# Antibody changes at the surface of a Bet v I family protein

Our target is a Bet v I/Major latex protein domain-containing protein from Dothideomycetes.

Here is its sequence: MPFPVLFAIDGSHRHEIMLVESTDSLKALNAKISSLAADSPNCQEFMSKYKKKGGAQHITEMKVRWSTAGREAKTWPATTTVTQDNLEAVLKMVEISGIGRDVLEVKLEAGEEEGKE

And here is our starting antibody Fv: VH: EVQLVESGGGLVQPGGSLRLSCAASGFTFRGYDMNWVRQAPGKGLEWVGEISYKINDYTTHYAESVKGRFTISRDDSKNSLYLQMNSLKTEDTAVYYCARIYGPASRPVGQPLKTSPWGQGTTVTVSS VL: DIVMTQTPLSLSVTPGQPASISCKSSQSLWFSNGKYLLNWVLQKPGQSPQRLIYELSSRASGVPDRFSGSGSGTDFTLKISRVEAEDVGVYYCMQDLDRTTFGQGTKLEIK

Every structure and binding outcome we discuss is a computer prediction, not a measurement.

## 1. H:Y53S and H:D57I

We number each chain sequentially, marking heavy and light residues H: and L: and leaving target residues unprefixed. We begin with H:Y53S and H:D57I. H:Tyr53 rests against His58 and hydrogen-bonds to Asn30 and the Ile59 backbone. H:Asp57 bonds to the Gln84 backbone, close to the similarly charged Asp85.

This variant is expected to be a far weaker binder, and it cannot be placed reliably on the target. Losing the tyrosine is a plausible cause, though we cannot separate the changes. The start remains the running best.

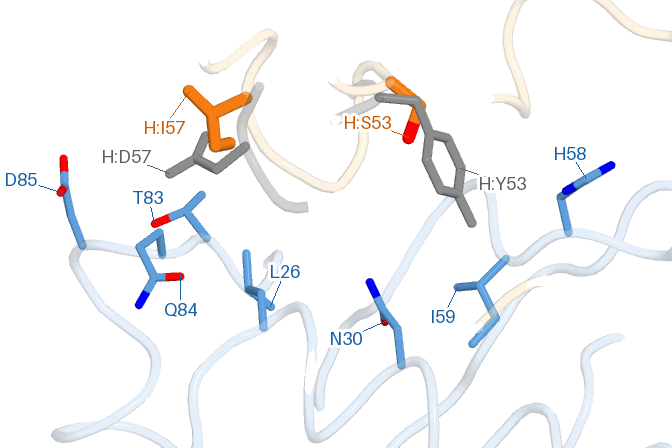
H:D57I and H:Y53S, with old side chains gray, new ones orange, and target residues including Asn30, His58 and Gln84 blue. The close-ups each come from a single predicted structure, whose polar contacts are dashed; the text follows the consensus of the predictions, so the two can differ.

## 2. H:E50Y and H:V109H

Now take H:E50Y with H:V109H. The glutamate forms a salt bridge with Lys27, while the valine touches Lys51 and Gln57 and shares a backbone hydrogen bond with Gly55.

We expect a weaker binder. No trustworthy pose emerges, so the lost charge pair and crowding by histidine both remain possible explanations.

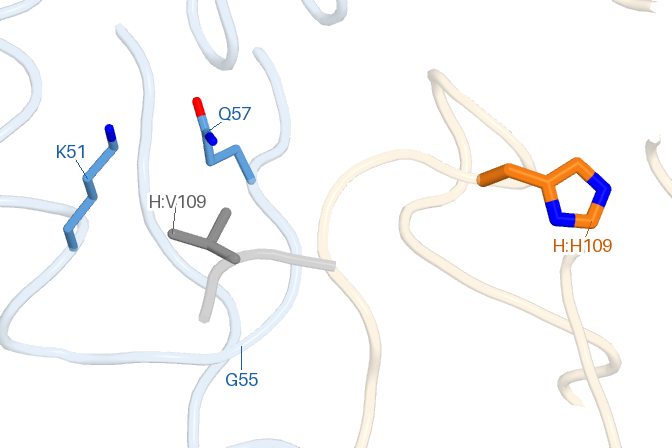
H:V109H laid onto the earlier pose, beside Lys51, Gly55 and Gln57.

## 3. H:Q111Y

H:Q111Y replaces a CDR-H3 glutamine that has no lasting contact with the target.

Predicted binding is about the same, so we keep the start. The tyrosine reaches Lys116, but the target's probably flexible tail may offer little to hold.

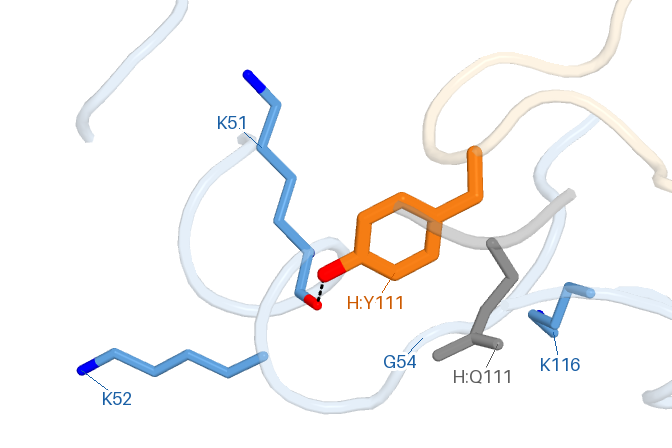
H:Q111Y near Lys51 and Lys116, with the old binder laid onto the new pose.

## 4. H:T28R

In CDR-H1, H:T28R replaces a threonine that only grazes His58 and Glu112.

The result is expected to bind about as well, and we leave it behind. Arginine merely brushes His58, Glu109 and Ala110, forming no salt bridge despite the nearby acids.

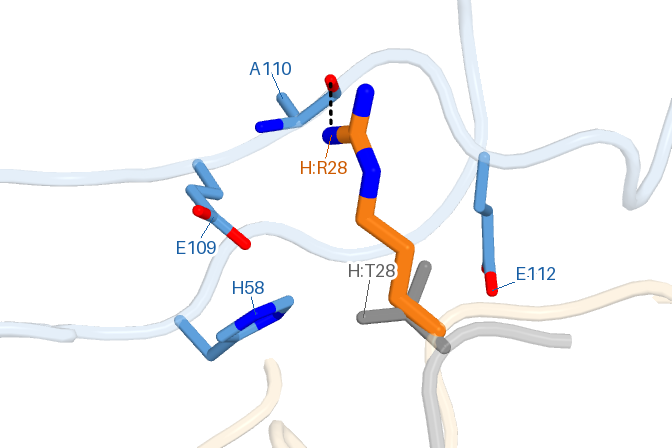
H:T28R beside His58, Glu109, Ala110 and Glu112.

## 5. H:P108R

Back in CDR-H3, H:P108R replaces a proline in faint contact with Gly55 and Ala56.

This one is expected to be a stronger binder and becomes the running best. Arginine lies against Ala56. Elsewhere, the backbones of H:Glu1 and H:Gly26 bond to Glu114, and that of H:Thr28 to Glu112, while H:Val109 loses its bond to Gly55. Positive charge may suit the acidic tail, or removing proline may relax the loop.

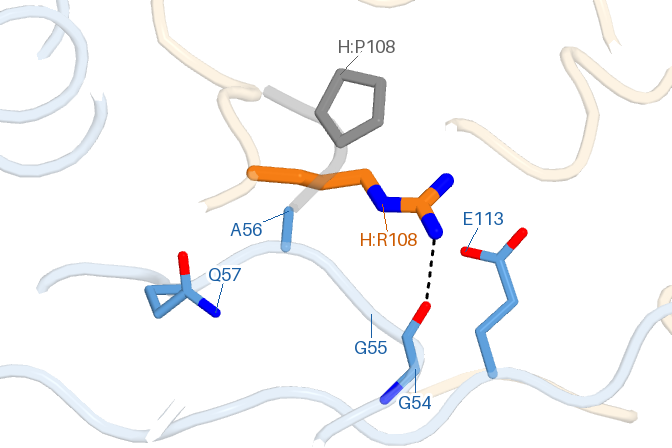
H:P108R beside Gly55, Ala56 and Glu113.

## 6. H:Y53T

H:Y53T puts a short, branched side chain where tyrosine meets Asn30, His58 and Ile59.

A far weaker binder is predicted. Threonine makes no lasting contact, the antibody shifts, and the recently gained backbone bonds to the tail disappear. A hydroxyl alone seems insufficient: the ring probably supplies both reach and a surface for His58.

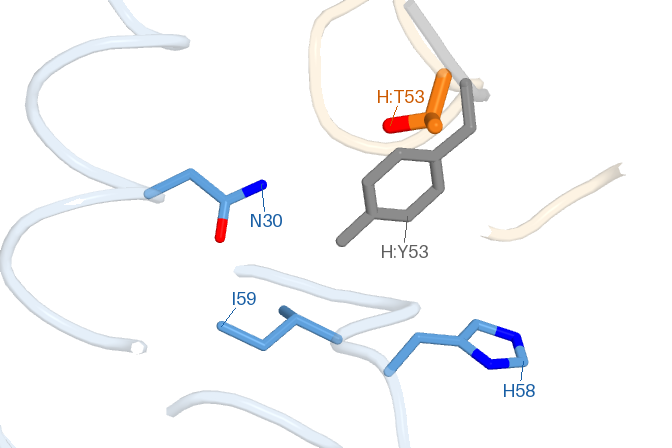
H:Y53T with Asn30, His58 and Ile59.

## 7. H:G26R and H:D57G

Next we pair H:G26R with H:D57G. The original glycine bonds to the Glu114 backbone, and the aspartate to that of Gln84.

Expected binding hardly moves, and the running best stays. H:Arg26 skims Glu113, H:Gly57 skims Leu26, and H:Lys114 gains a salt bridge with Glu117. Either the old bonds matter little or gains offset losses.

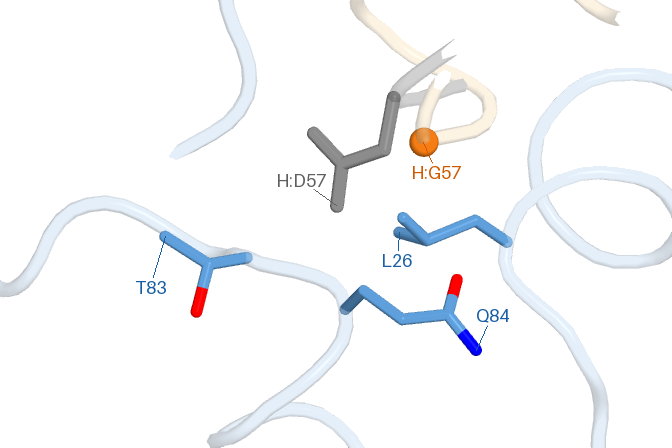
H:D57G near Leu26, Thr83 and Gln84.

## 8. H:I55Y

Consider H:I55Y in CDR-H2, where isoleucine lies along a target strand at Ile59, Thr60 and Glu61.

The variant is expected to be a much weaker binder. Without a dependable pose, we can only suspect that tyrosine's length or polar tip fits poorly here.

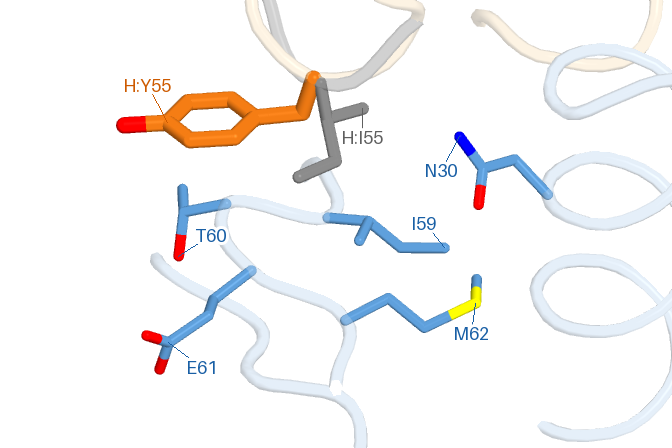
H:I55Y beside Asn30 and the strand from Ile59 to Met62.

## 9. H:R107T

H:R107T replaces an arginine that touches Ser35 and forms a salt bridge with Asp39 on a target helix.

Here the prediction is a weaker binder. Threonine contacts Ala38 and hydrogen-bonds to the Ser34 backbone, while its own backbone pairs with that of Gln57. Apparently these do not make up for the charge pair.

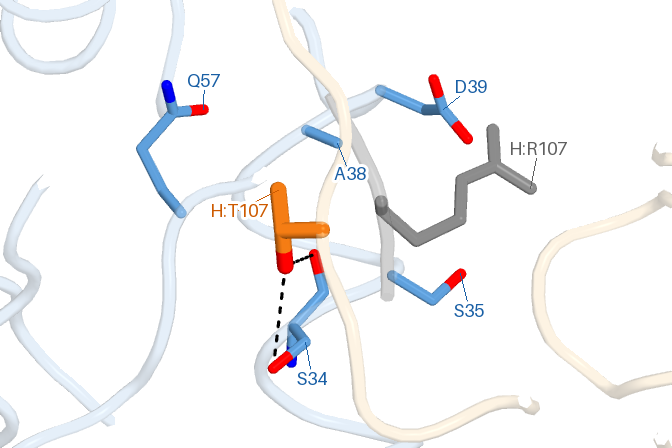
H:R107T among Ser34, Ala38, Asp39 and Gln57.

## 10. H:I55F and H:K114P

This step combines H:I55F and H:K114P. The isoleucine sits against Ile59, Thr60 and Glu61, while the lysine has no stable partner in the running best.

Together they are expected to give a stronger binder, and we carry both forward. Phenylalanine spreads across Leu26, Asn30, Ile59, Glu61 and Met62, and proline just brushes Glu117. The ring may improve burial, or proline may stiffen CDR-H3, but we cannot credit either alone.

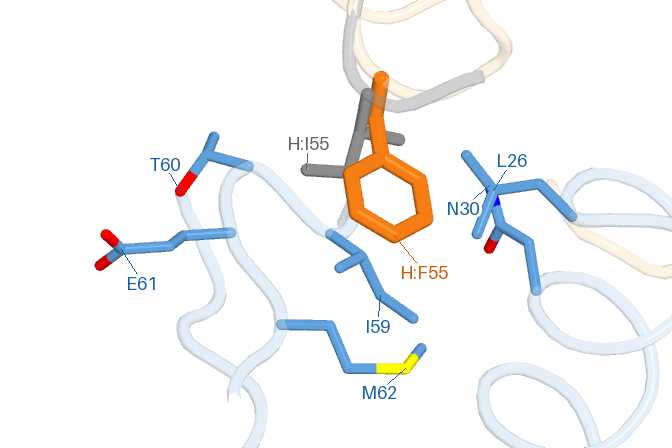
H:I55F with Leu26, Asn30, Ile59 and Met62.

## 11. H:F55A

What happens with H:F55A, which removes the ring lying between Leu26, Asn30 and that strand?

We get a binder of similar predicted strength, and phenylalanine stays. Alanine touches Ile59 and Thr60, and H:Asp57 regains a bond to Gln84 lost in the previous step. So the ring looks dispensable, which suggests that the proline may have contributed to that gain.

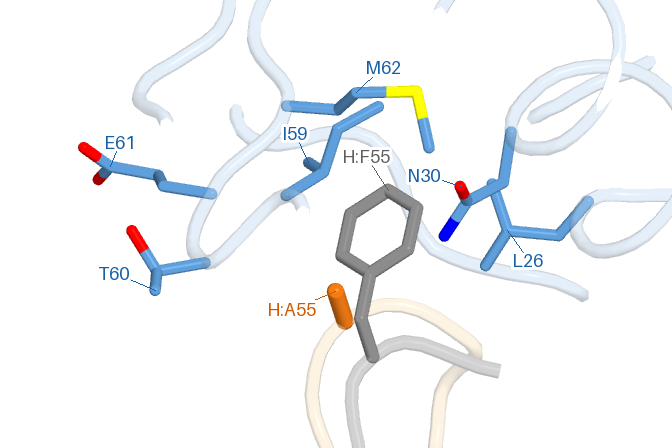
H:F55A with Leu26, Ile59, Thr60 and Met62.

## 12. H:Q111R

H:Q111R changes a glutamine that by now hydrogen-bonds to the Lys51 backbone.

This is expected to be a comparable binder, so glutamine remains. Arginine keeps the same bond and adds contact with Gly54, which seems to count for little.

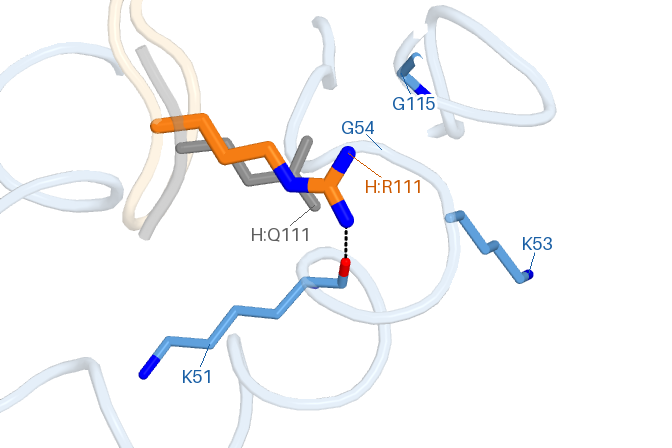
H:Q111R near Lys51, Lys53 and Gly54.

## 13. H:Y102M

With H:Y102M, we replace a CDR-H3 tyrosine that makes no persistent contact with the target.

We expect a stronger binder, and it becomes the running best. Methionine has no steady partner either, and H:Arg108 loses a bond to the Gly54 backbone. The contacts do not explain this gain.

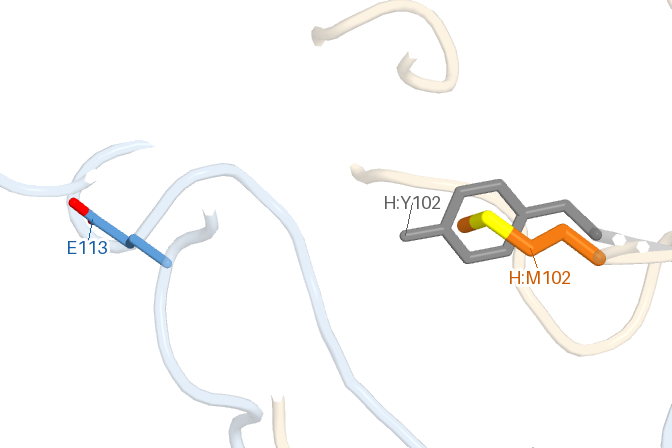
H:Y102M shown with Glu113.

## 14. H:R107H

Now for H:R107H. The arginine pairs with Asp39, and its backbone bonds to Gln57.

Histidine is expected to make a far weaker binder. It touches Ala38 and still hydrogen-bonds to Asp39, but H:Val109 loses its bond to Gly55, and L:Phe31 and L:Ser32 lose contact with Lys32. A shorter, mostly neutral side chain probably cannot stand in for the salt bridge.

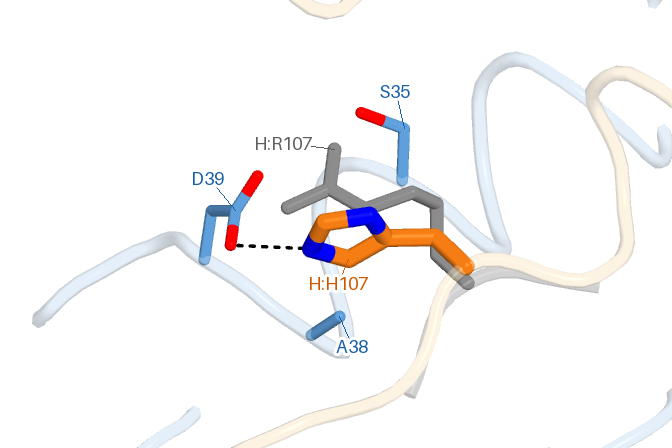
H:R107H beside Ser35, Ala38 and Asp39.

## 15. H:F55Y and H:R108W

Here H:F55Y accompanies H:R108W. The phenylalanine covers Leu26, Asn30 and Ile59 through Met62. The arginine rests on Gly55 and Ala56 and now forms a salt bridge with Glu114.

Predicted binding is much weaker, with no reliable pose. Tyrosine is a suspect, given step 8, perhaps because its hydroxyl cannot be accommodated. Tryptophan's bulk and lack of charge could also contribute.

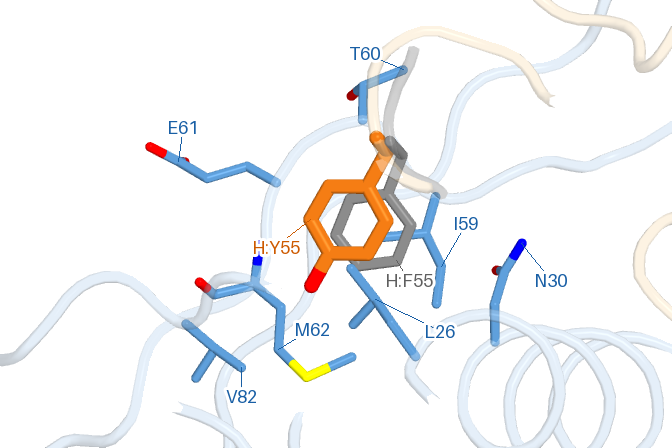
H:F55Y among Leu26, Asn30, Met62 and Val82.

## 16. H:R108S

H:R108S shortens the side chain that meets Gly55, Ala56 and Glu114.

A weaker binder is expected, so arginine stays. Serine bonds to the Gly55 backbone but offers Glu114 no charge. Next door, H:Arg107 loses its salt bridge with Asp39, which pairs with L:Lys35 instead. The cost may therefore include rearranging the loop.

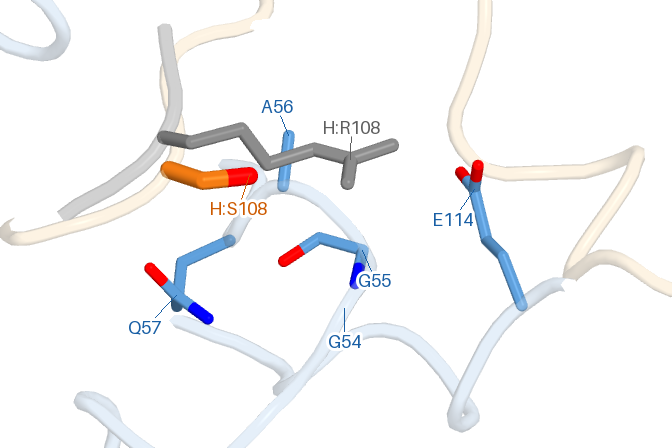
H:R108S near Gly55, Ala56 and Glu114.

## 17. H:R107L

H:R107L puts a hydrophobic residue where arginine engages Asp39 and Gln57.

This variant is expected to be a far weaker binder. Leucine nestles among Ser34, Ala37, Ala38, Met47 and Gln57, but the salt bridge is gone, as are light-chain contacts with Lys32. As with threonine and histidine, other contacts seem a poor trade for arginine's charge and reach.

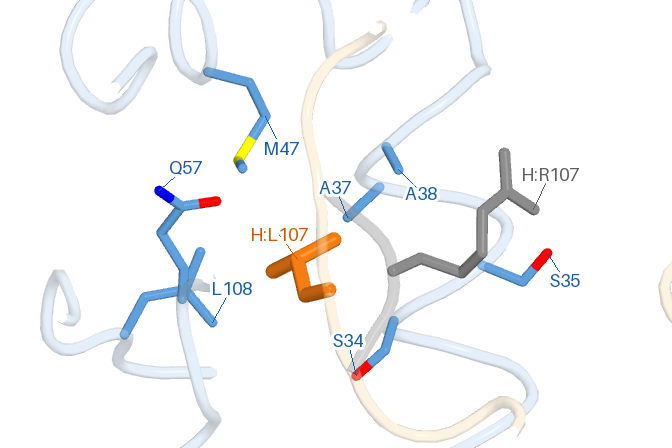
H:R107L among Ser34, Ala38, Met47 and Gln57.

## What this target wants from a binder

Our overall best comes from step 13 and carries H:I55F, H:Y102M, H:P108R and H:K114P. It is expected to be a far stronger binder than the start, and its interface is modelled with confidence.

Here is its sequence: VH: EVQLVESGGGLVQPGGSLRLSCAASGFTFRGYDMNWVRQAPGKGLEWVGEISYKFNDYTTHYAESVKGRFTISRDDSKNSLYLQMNSLKTEDTAVYYCARIMGPASRRVGQPLPTSPWGQGTTVTVSS VL: DIVMTQTPLSLSVTPGQPASISCKSSQSLWFSNGKYLLNWVLQKPGQSPQRLIYELSSRASGVPDRFSGSGSGTDFTLKISRVEAEDVGVYYCMQDLDRTTFGQGTKLEIK

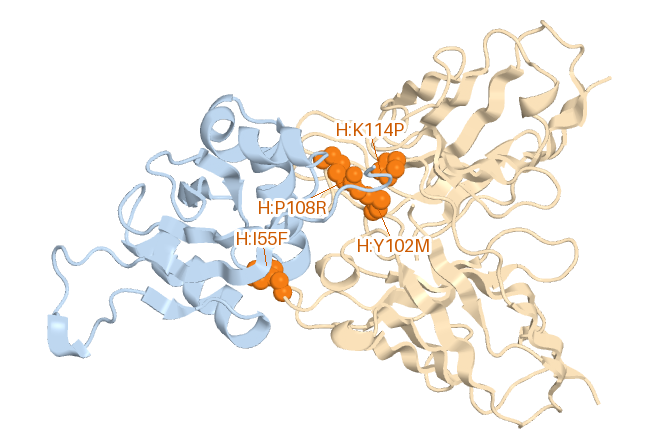
The whole final complex, with the target pale blue, the binder pale orange and side chains that differ from the start as orange spheres.

The predictions most clearly favor tyrosine at H:53, reaching Asn30, His58 and Ile59, and arginine at H:107, paired with Asp39. They also prefer arginine to proline or serine at H:108, near Gly55, Ala56 and the acidic tail.

Around these, H:Asp33 and H:Glu50 pair with Lys27, H:Arg30 with Glu109, and H:Arg100 with Glu114. H:Val109 sits against Ala38 and Met47, while CDR-L1 meets the helix at Ala31, Lys32 and Ser35. These contacts suggest matching charges and a compact hydrophobic residue at H:109, though no step tests them individually.

At H:55, the predictions favor a nonpolar side chain, with alanine about as good as phenylalanine. Methionine is preferred to tyrosine at H:102 for reasons we cannot see, and proline at H:114 is supported only as part of a pair. The changes tried at H:28 and H:111 make little difference.

Finally, the predictions argue against small residues at H:53, tyrosine at H:55, and giving up the positive charge at H:107 or H:108, even when the replacement makes new contacts of its own.